The target, the DNA-binding histone-like protein HU from Mycoplasmatota: MTKKELIKITSEKTGFQHAMVESILEEMVNILIEEVANENQVTISGLGVLNSKLIPSKTKQHNITKETIIIPEKMAPKFKFSNVFKQKINDAYQKIKK

The starting nanobody: QVQLVESGGGLVQAGGSLRLSCAASGSTSLLENYGWYRQAPGKQREVVATSYSPDDNEYADSVKGRFTISRDNDKNTVDLQMNNLKPEDTADYYCRAKEQDPYYRGNAYWGQGTQVTVSS

Backbone model:
């Protein structure tokens, strides 16, 4: 399922116009990026928790030119699924299996 | 307004164990994420372990299975149990803590470090 397909199905199920659903999804993603970049934890009940960790800067030698390359520090994102989400997936699977 | 103080470093023989402790003091109510970092002589600082919550921890591949991070939010401490130590674990070890703020960039704090030397 692509982002475009997700927006289309959400539009059909909610009755909201496609452009409205797209704008909301894109802004939610932008807000998540900003929060995670600030090392803020984001909890989405029923789905999971976004975190990040600081990766310190490092230097290495370029394999070809032998020049020193500085890799700046960065925020590495991490996601952990909630137990509720995992349980709901397994419940849905059992219904499909039957 | 937060101070982090590491303790528990020292000299240990290879195969031995150490427990590092990091005590947070001051305005600690917003502290959420904790980490242990290390810097070996002549090397650059690297992340060793991260605690996102008491039950959600992550480790560098080089220490996985040997090191255990644990935290006590009531005592404002984060510990690093280091088992089966190797000479390559020789480094200065630093505690880091980060405030969580949904509207403003929270502060990050570093401890002064504690030295670990592993002899062969």
């Amino acid at each position: 399922m692509t982002k475009k397909e997700l927006i289309k199905i959400t539009s059909e199920k909610t009755g909201f116009q496609h452009a409205m659903v797209e704008s909301i999804l894109e802004e939610m993603v932008n807000i998540l990026i900003e929060e995670v970049a600030n090392e803020n934890q984001v909890t989405i009940s029923g789905l999971g928790v976004l975190n990040s960790k600081l990766i310190p800067s490092k230097t290495k030698q370029h394999n070809i030119t032998k020049e020193t390359i500085i890799i700046p520090e960065k925020m590495a994102p991490k996601f952990k699924f909630s137990n509720v989400f995992k349980q709901k997936i397994n419940d849905a699977y059992q219904k499909i299996k039957k | 307004q937060v101070q982090l103080v590491e303790s528990g470093g020292g000299l240990v023989q290879a195969g031995g164990s150490l427990r590092l402790s990091c005590a947070a003091s001051g305005s600690t109510s917003l502290l959420e994420n904790y980490g242990w970092y290390r810097q070996a002589p002549g090397k650059q600082r690297e992340v060793v372990a991260t605690s996102y919550s008491p039950d959600d921890n992550e480790y560098a591949d080089s220490v996985k299975g040997r090191f255990t991070i644990s935290r006590d939010n009531d005592k404002n401490t984060v510990d690093l149990q280091m088992n089966n130590l190797k000479p390559e674990d020789t480094a200065d070890y630093y505690c880091r803590a980060k405030e969580q703020d949904p509207y403003y960039r929270g502060n990050a704090y570093w401890g002064q470090g504690t030295q670990v030397t592993v002899s062969s």

The site comprised HU strands rich in lysine (Lys53, Lys78, Lys80) and a polar stretch from Asn38 to Gln41, where a helix gives way to a loop. The nanobody's CDR2 faced the lysines, its CDR3 followed the polar stretch, and its framework met HU between Leu54 and Thr59. Numbering is sequential along each chain and follows no antibody scheme.

Nothing was measured in a laboratory: every structure and outcome came from a predictive model. Each mutant was built on and compared with the reference, the best design at the time.

## Mutant 1: Q100H

Gln100 in CDR3 lay against HU's Asn40 and Gln41, hydrogen-bonding to the latter's backbone. With histidine there, the mutant ranked lower, and the starting design remained the reference. Only the Asn40 contact survived, suggesting that the ring could not reach the backbone as the flexible amide had.

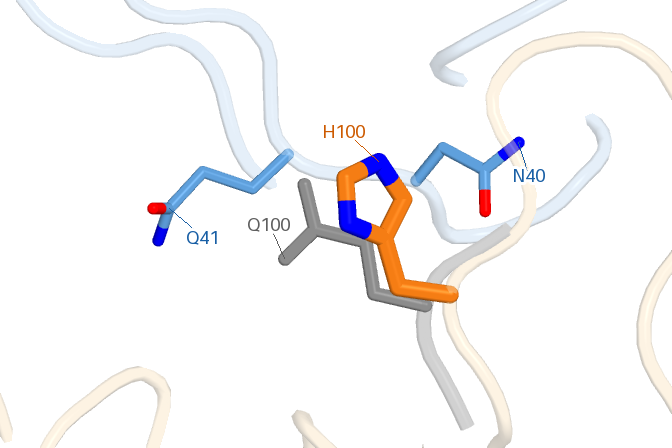
Q100H beside HU's Asn40 and Gln41, with the old side chain gray, the new one orange and target residues blue. Here and below, any dashes link polar atoms that lie close in one sampled model; the text counts only contacts that most of the models share.

## Mutant 2: T50N/Y52F/D56T

In CDR2, Thr50 touched HU's Lys53, Tyr52 met Asn51, Lys53 and Lys78, and Asp56 formed a salt bridge with Lys78 while resting on Lys80. Swapping all three brought a large predicted loss. The model could not place the mutant reliably, and no single swap could be blamed.

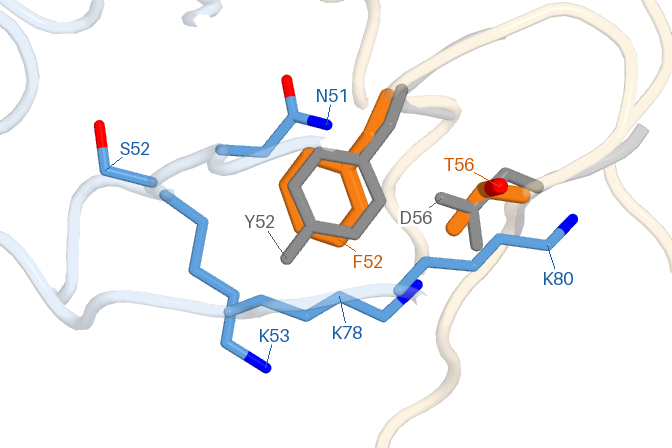
Y52F and D56T overlaid on the reference pose, near HU's Asn51, Lys53, Lys78 and Lys80.

## Mutant 3: R96F

Arg96 in CDR3 formed a salt bridge with HU's Glu39 and leaned on Leu54. Phenylalanine made the nanobody far less likely to bind, by the model. Its placement became uncertain, plausibly because an uncharged ring offers a carboxylate no partner.

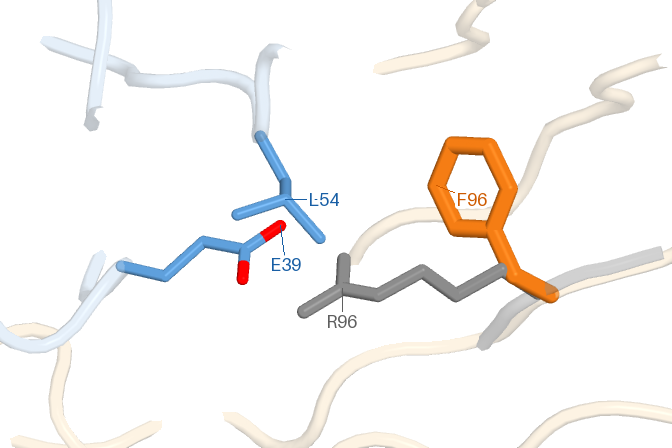
R96F overlaid on the reference pose, with HU's Glu39 and Leu54.

## Mutant 4: E32M

Glu32 in CDR1 only grazed HU's Gln41. Methionine was predicted to improve binding, and this mutant became the reference. Met32 was just as peripheral, but the nanobody's Tyr52 gained a backbone hydrogen bond with Gln41, and its Glu58 reached HU's Lys78. Removing a negative charge may have let the interface settle, though the local contacts did not explain the gain.

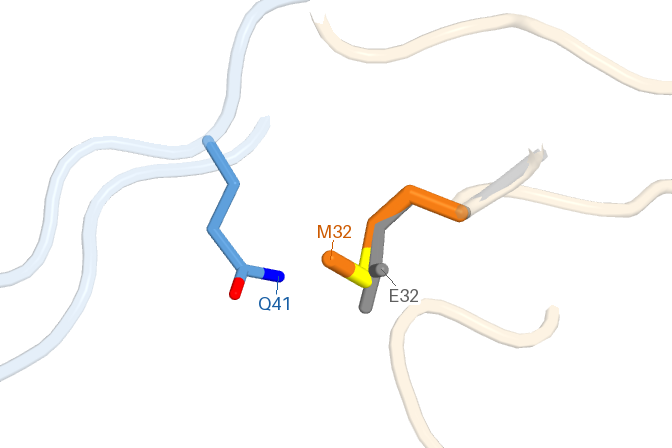
E32M beside HU's Gln41.

## Mutant 5: D101G

Asp101 in CDR3 made a backbone hydrogen bond with HU's Asn40. The glycine mutant ranked far lower. That bond disappeared, and framework residues Tyr37 and Arg45 lost contacts with HU's Leu54 or Pro56, although others formed elsewhere. Glycine's flexibility probably loosened the loop.

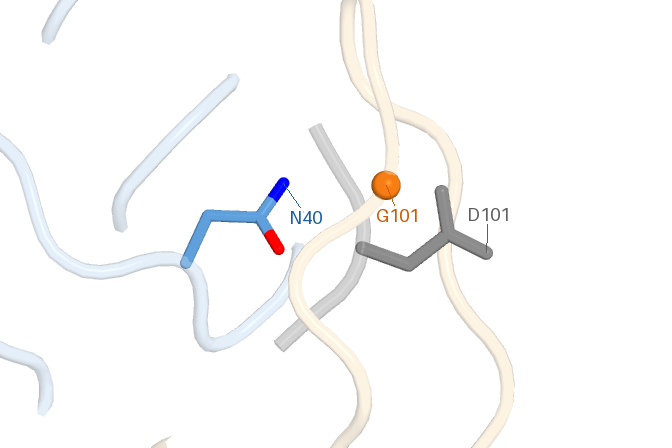
D101G beside HU's Asn40.

## Mutant 6: T50V

The nanobody's Thr50, resting on HU's Lys53, was swapped for the similarly shaped valine. The predicted result was probably a loss, so the reference stood. The pose shifted, leaving Val50 brushing HU's Leu54 and Pro56 and breaking the hydrogen bond from framework Tyr37 to Leu54. The threonine hydroxyl may help keep the surfaces aligned.

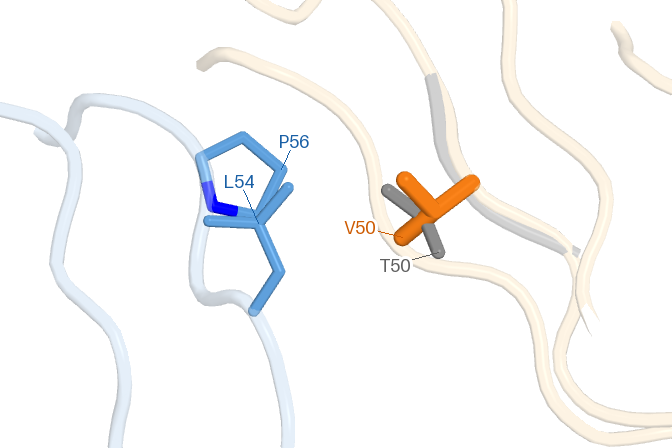
T50V with HU's Leu54 and Pro56, the reference overlaid on the mutant's pose.

## Mutant 7: R96K

This swap kept the positive charge of the nanobody's Arg96, which paired with HU's Glu39 and touched Leu54. It was predicted to impair binding. Lys96 retained the salt bridge, but in a different pose and without the Leu54 contact. Arginine's reach and flat guanidinium group therefore seemed to matter alongside its charge.

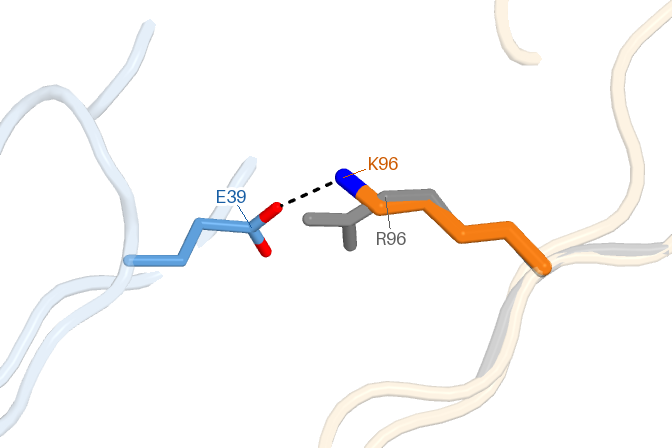
R96K with HU's Glu39, the reference overlaid on the mutant's pose.

## Mutant 8: K98N

Lys98 in CDR3 hydrogen-bonded to the backbone of HU's Asn38 and lay along Glu39. Asparagine produced a large predicted loss, with no dependable arrangement of the complex. A short, neutral side chain presumably could neither span the gap nor complement the nearby acid.

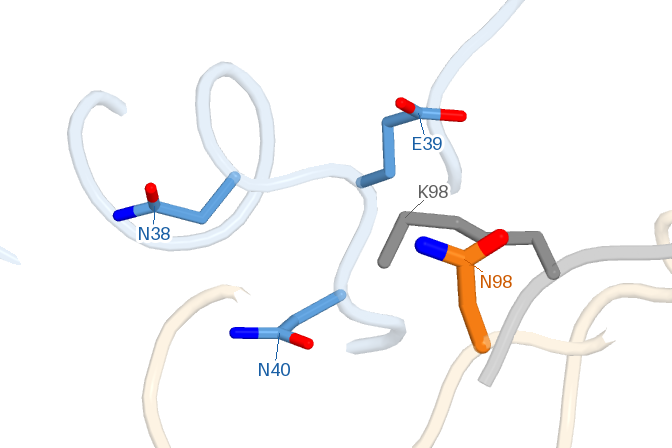
K98N with HU's Asn38, Glu39 and Asn40.

## Mutant 9: T50Q/Y52T/P102T

The nanobody's Thr50 touched HU's Lys53, its Tyr52 engaged Gln41, Asn51 and Lys78, and its Pro102 skimmed Glu35 and Asn40. The triple mutant ranked far below the reference and could not be positioned with confidence. Losing the aromatic ring was one possible cause, inseparable from the other swaps.

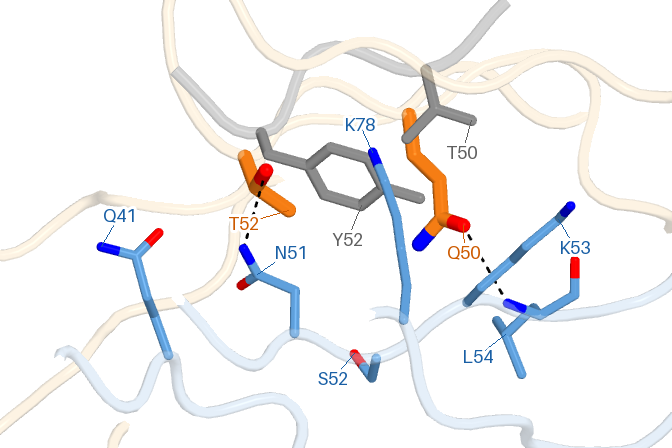
Y52T and T50Q with HU's Gln41, Asn51 to Leu54, and Lys78.

## Mutant 10: D101N

The nanobody's Asp101, linked to HU's Asn40 by a backbone hydrogen bond, became its neutral counterpart. Predicted binding was essentially unchanged, and the swap was not kept. Asn101 made the same bond, suggesting that backbone geometry counted for more than charge here.

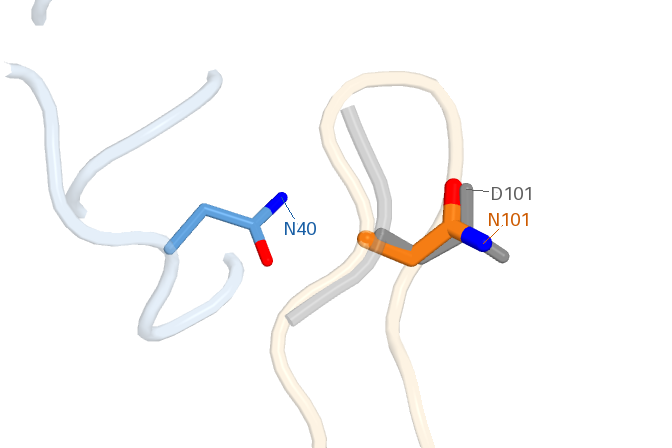
D101N beside HU's Asn40.

## Mutant 11: E58V

Glu58 in CDR2 formed a salt bridge with HU's Lys53 and touched Lys78. By the model, the valine mutant was much less likely to bind. It adopted another pose, with Val58 against HU's Pro56. The acid had probably helped anchor CDR2 to the lysines, as a small hydrocarbon could not.

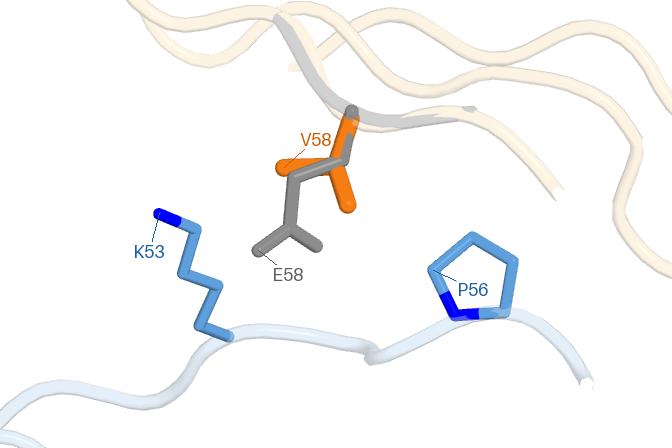
E58V with HU's Lys53 and Pro56, the reference overlaid on the mutant's pose.

## Mutant 12: Y52T/D56E/K98E

The nanobody's Tyr52 engaged HU's Gln41, Asn51 and Lys78, its Asp56 met Lys78 and Lys80, and its Lys98 held Asn38 and Glu39. Together the swaps were predicted to impair binding severely, and no trustworthy pose emerged. Repulsion between the new Glu98 and HU's Glu39 may have contributed, but was not tested alone.

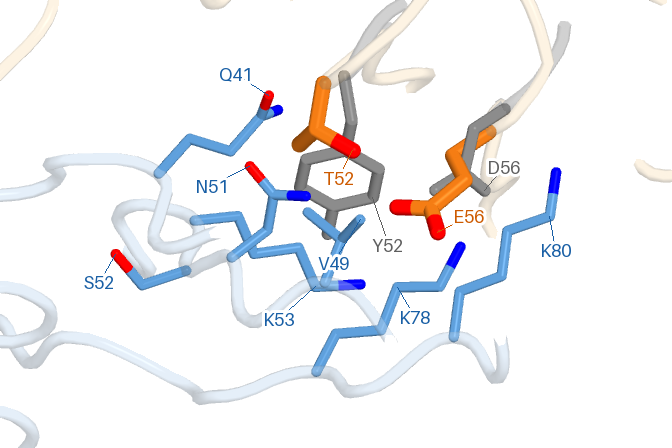
Y52T and D56E overlaid on the reference pose, near HU's Gln41, Asn51, Lys78 and Lys80.

## Mutant 13: D56W/D101S/Y103S

The nanobody's Asp56 paired with HU's Lys78 and touched Lys80, its Asp101 had the backbone bond with Asn40, and its Tyr103 made no lasting contact. This mutant ranked far higher and became the reference, carrying E32M with it.

Trp56 gave up the salt bridge but spread across HU's Val49, Leu50, Asn51, Lys78, Phe79 and Lys80. Ser101 kept the Asn40 bond, Ser103 added a backbone hydrogen bond with HU's Glu35, and Asn33 in CDR1 gained contacts with HU's Glu39 and Asn51. A broad indole plausibly suited these strands, since lysines offer long hydrocarbon stems as well as charge. The credit, however, belonged to the three swaps jointly.

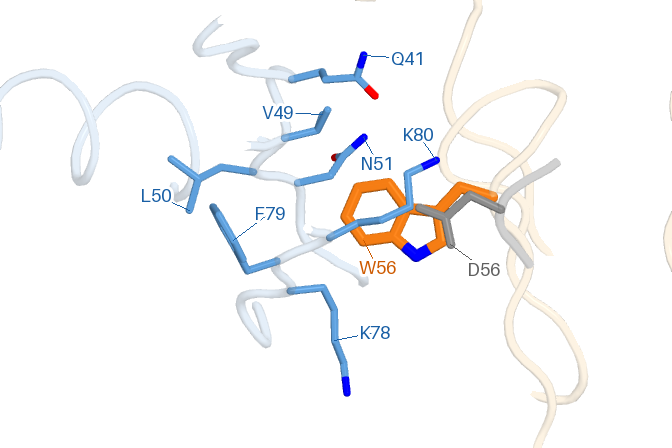
D56W with HU's Gln41, Val49 to Asn51, and Lys78 to Lys80.

## Mutant 14: Y52W

The nanobody's Tyr52 now lay against HU's Asn51, Ser52, Lys53 and Lys78, with a backbone hydrogen bond to Asn51. Enlarging it to tryptophan caused a large predicted loss. Trp52 left the lysines for HU's Glu39 to Gln41, and the nanobody's Asn33 and Tyr37 lost hydrogen bonds to Asn51 and Leu54. The larger ring apparently did not fit tyrosine's space.

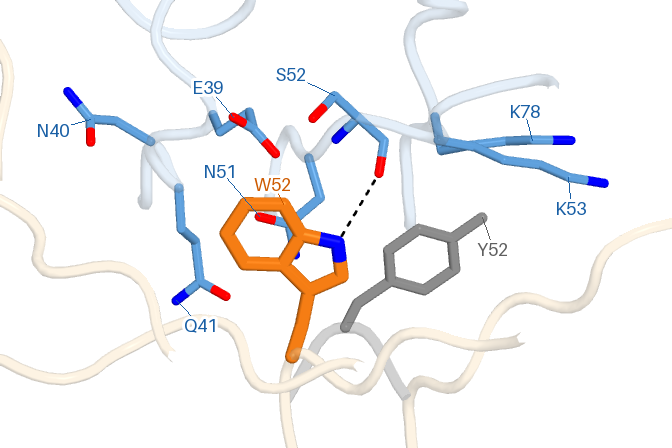
Y52W with HU's Glu39 to Gln41, Asn51 to Lys53, and Lys78.

## Mutant 15: N33H/W56D/P102S

The nanobody's Asn33 hydrogen-bonded to HU's Glu39 and Asn51, its Trp56 covered the strands, and its Pro102 lightly touched Glu35 and Asn40. The mutant ranked far lower. In a shifted pose, His33 found no stable partner, Asp56 paired with HU's Lys53, and Ser102 grazed Gln41 and Thr43. One salt bridge seemingly could not replace the lost packing and hydrogen bonds, though each swap's share was unresolved.

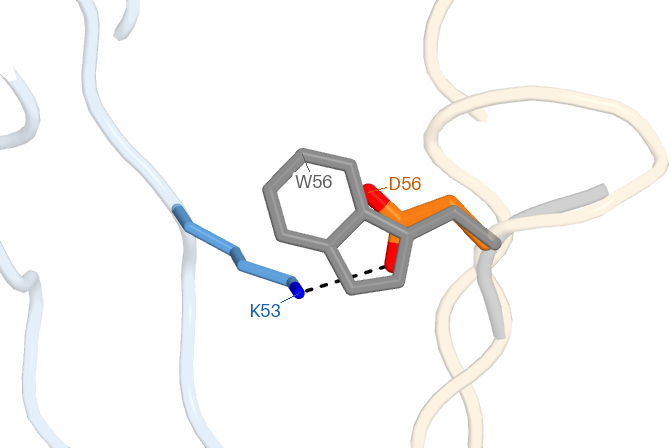
W56D with HU's Lys53, the reference overlaid on the mutant's pose.

## Mutant 16: Y52E/S101I/P102S

The nanobody's Tyr52 contacted HU's Asn51 to Lys53 and Lys78, its Ser101 bonded with Asn40, and its Pro102 skimmed Glu35 and Asn40. The combination was far less likely to bind, by the model. Ile101 and Ser102 preserved their predecessors' contacts, whereas Glu52 sat close to HU's Glu39, and the nanobody's Met32, Asn33 and Trp56 all lost some contact. Charge repulsion was a likely, though unisolated, cause.

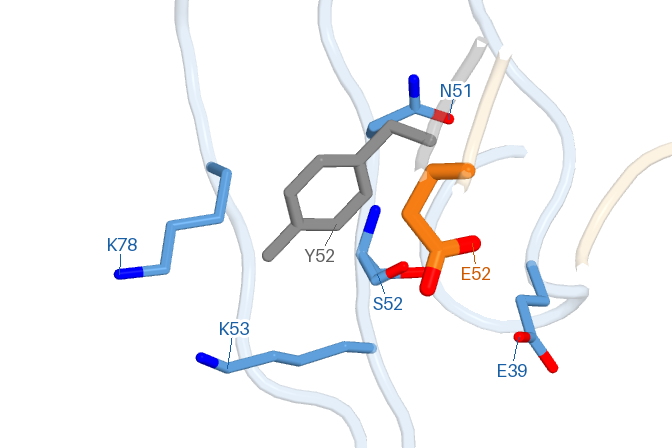
Y52E with HU's Glu39, Asn51 to Lys53, and Lys78.

## What HU wants from a binder

The best design was mutant 13, which carried E32M/D56W/D101S/Y103S and ranked far above the start, with a confidently predicted interface.

Its sequence: QVQLVESGGGLVQAGGSLRLSCAASGSTSLLMNYGWYRQAPGKQREVVATSYSPDWNEYADSVKGRFTISRDNDKNTVDLQMNNLKPEDTADYYCRAKEQSPSYRGNAYWGQGTQVTVSS

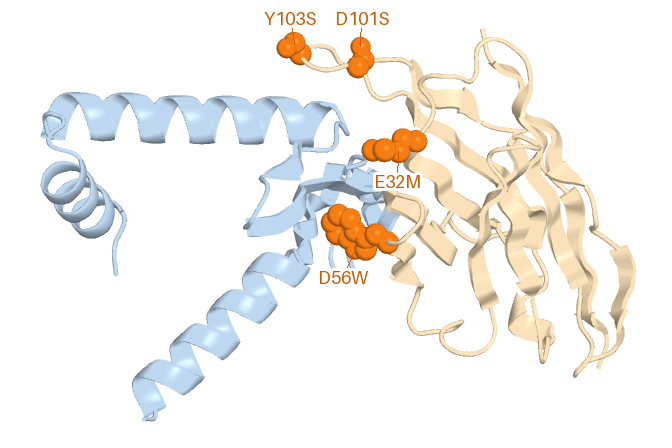
The final complex, with HU pale blue, the nanobody pale orange and the side chains that differ from the start as orange spheres.

Against HU's strands, the predictions favored aromatic packing beside a well-placed acid: the nanobody's Tyr52, its broad Trp56 (introduced with two other swaps), and its Glu58, which finally paired with both Lys53 and Lys78. Thr50 was probably best left alone.

Along HU's polar stretch, they favored long, positive Arg96 and Lys98 around Glu39, with the amides Gln100 and Asn33 supplying hydrogen bonds. Nanobody positions 101, 103 and 104 made backbone hydrogen bonds, and small polar residues were acceptable at 101. Methionine was preferred to glutamate at 32. Framework residues Tyr37, Gln44 and Arg45 completed the interface, and several lower-ranked mutants had lost Tyr37's bond to HU's Leu54.

The predictions argued against glycine at nanobody position 101, histidine at 100, tryptophan at 52, removing the charge at 58, 96 or 98, and even lysine in place of Arg96. Less directly, they also disfavored new acids near HU's Glu39.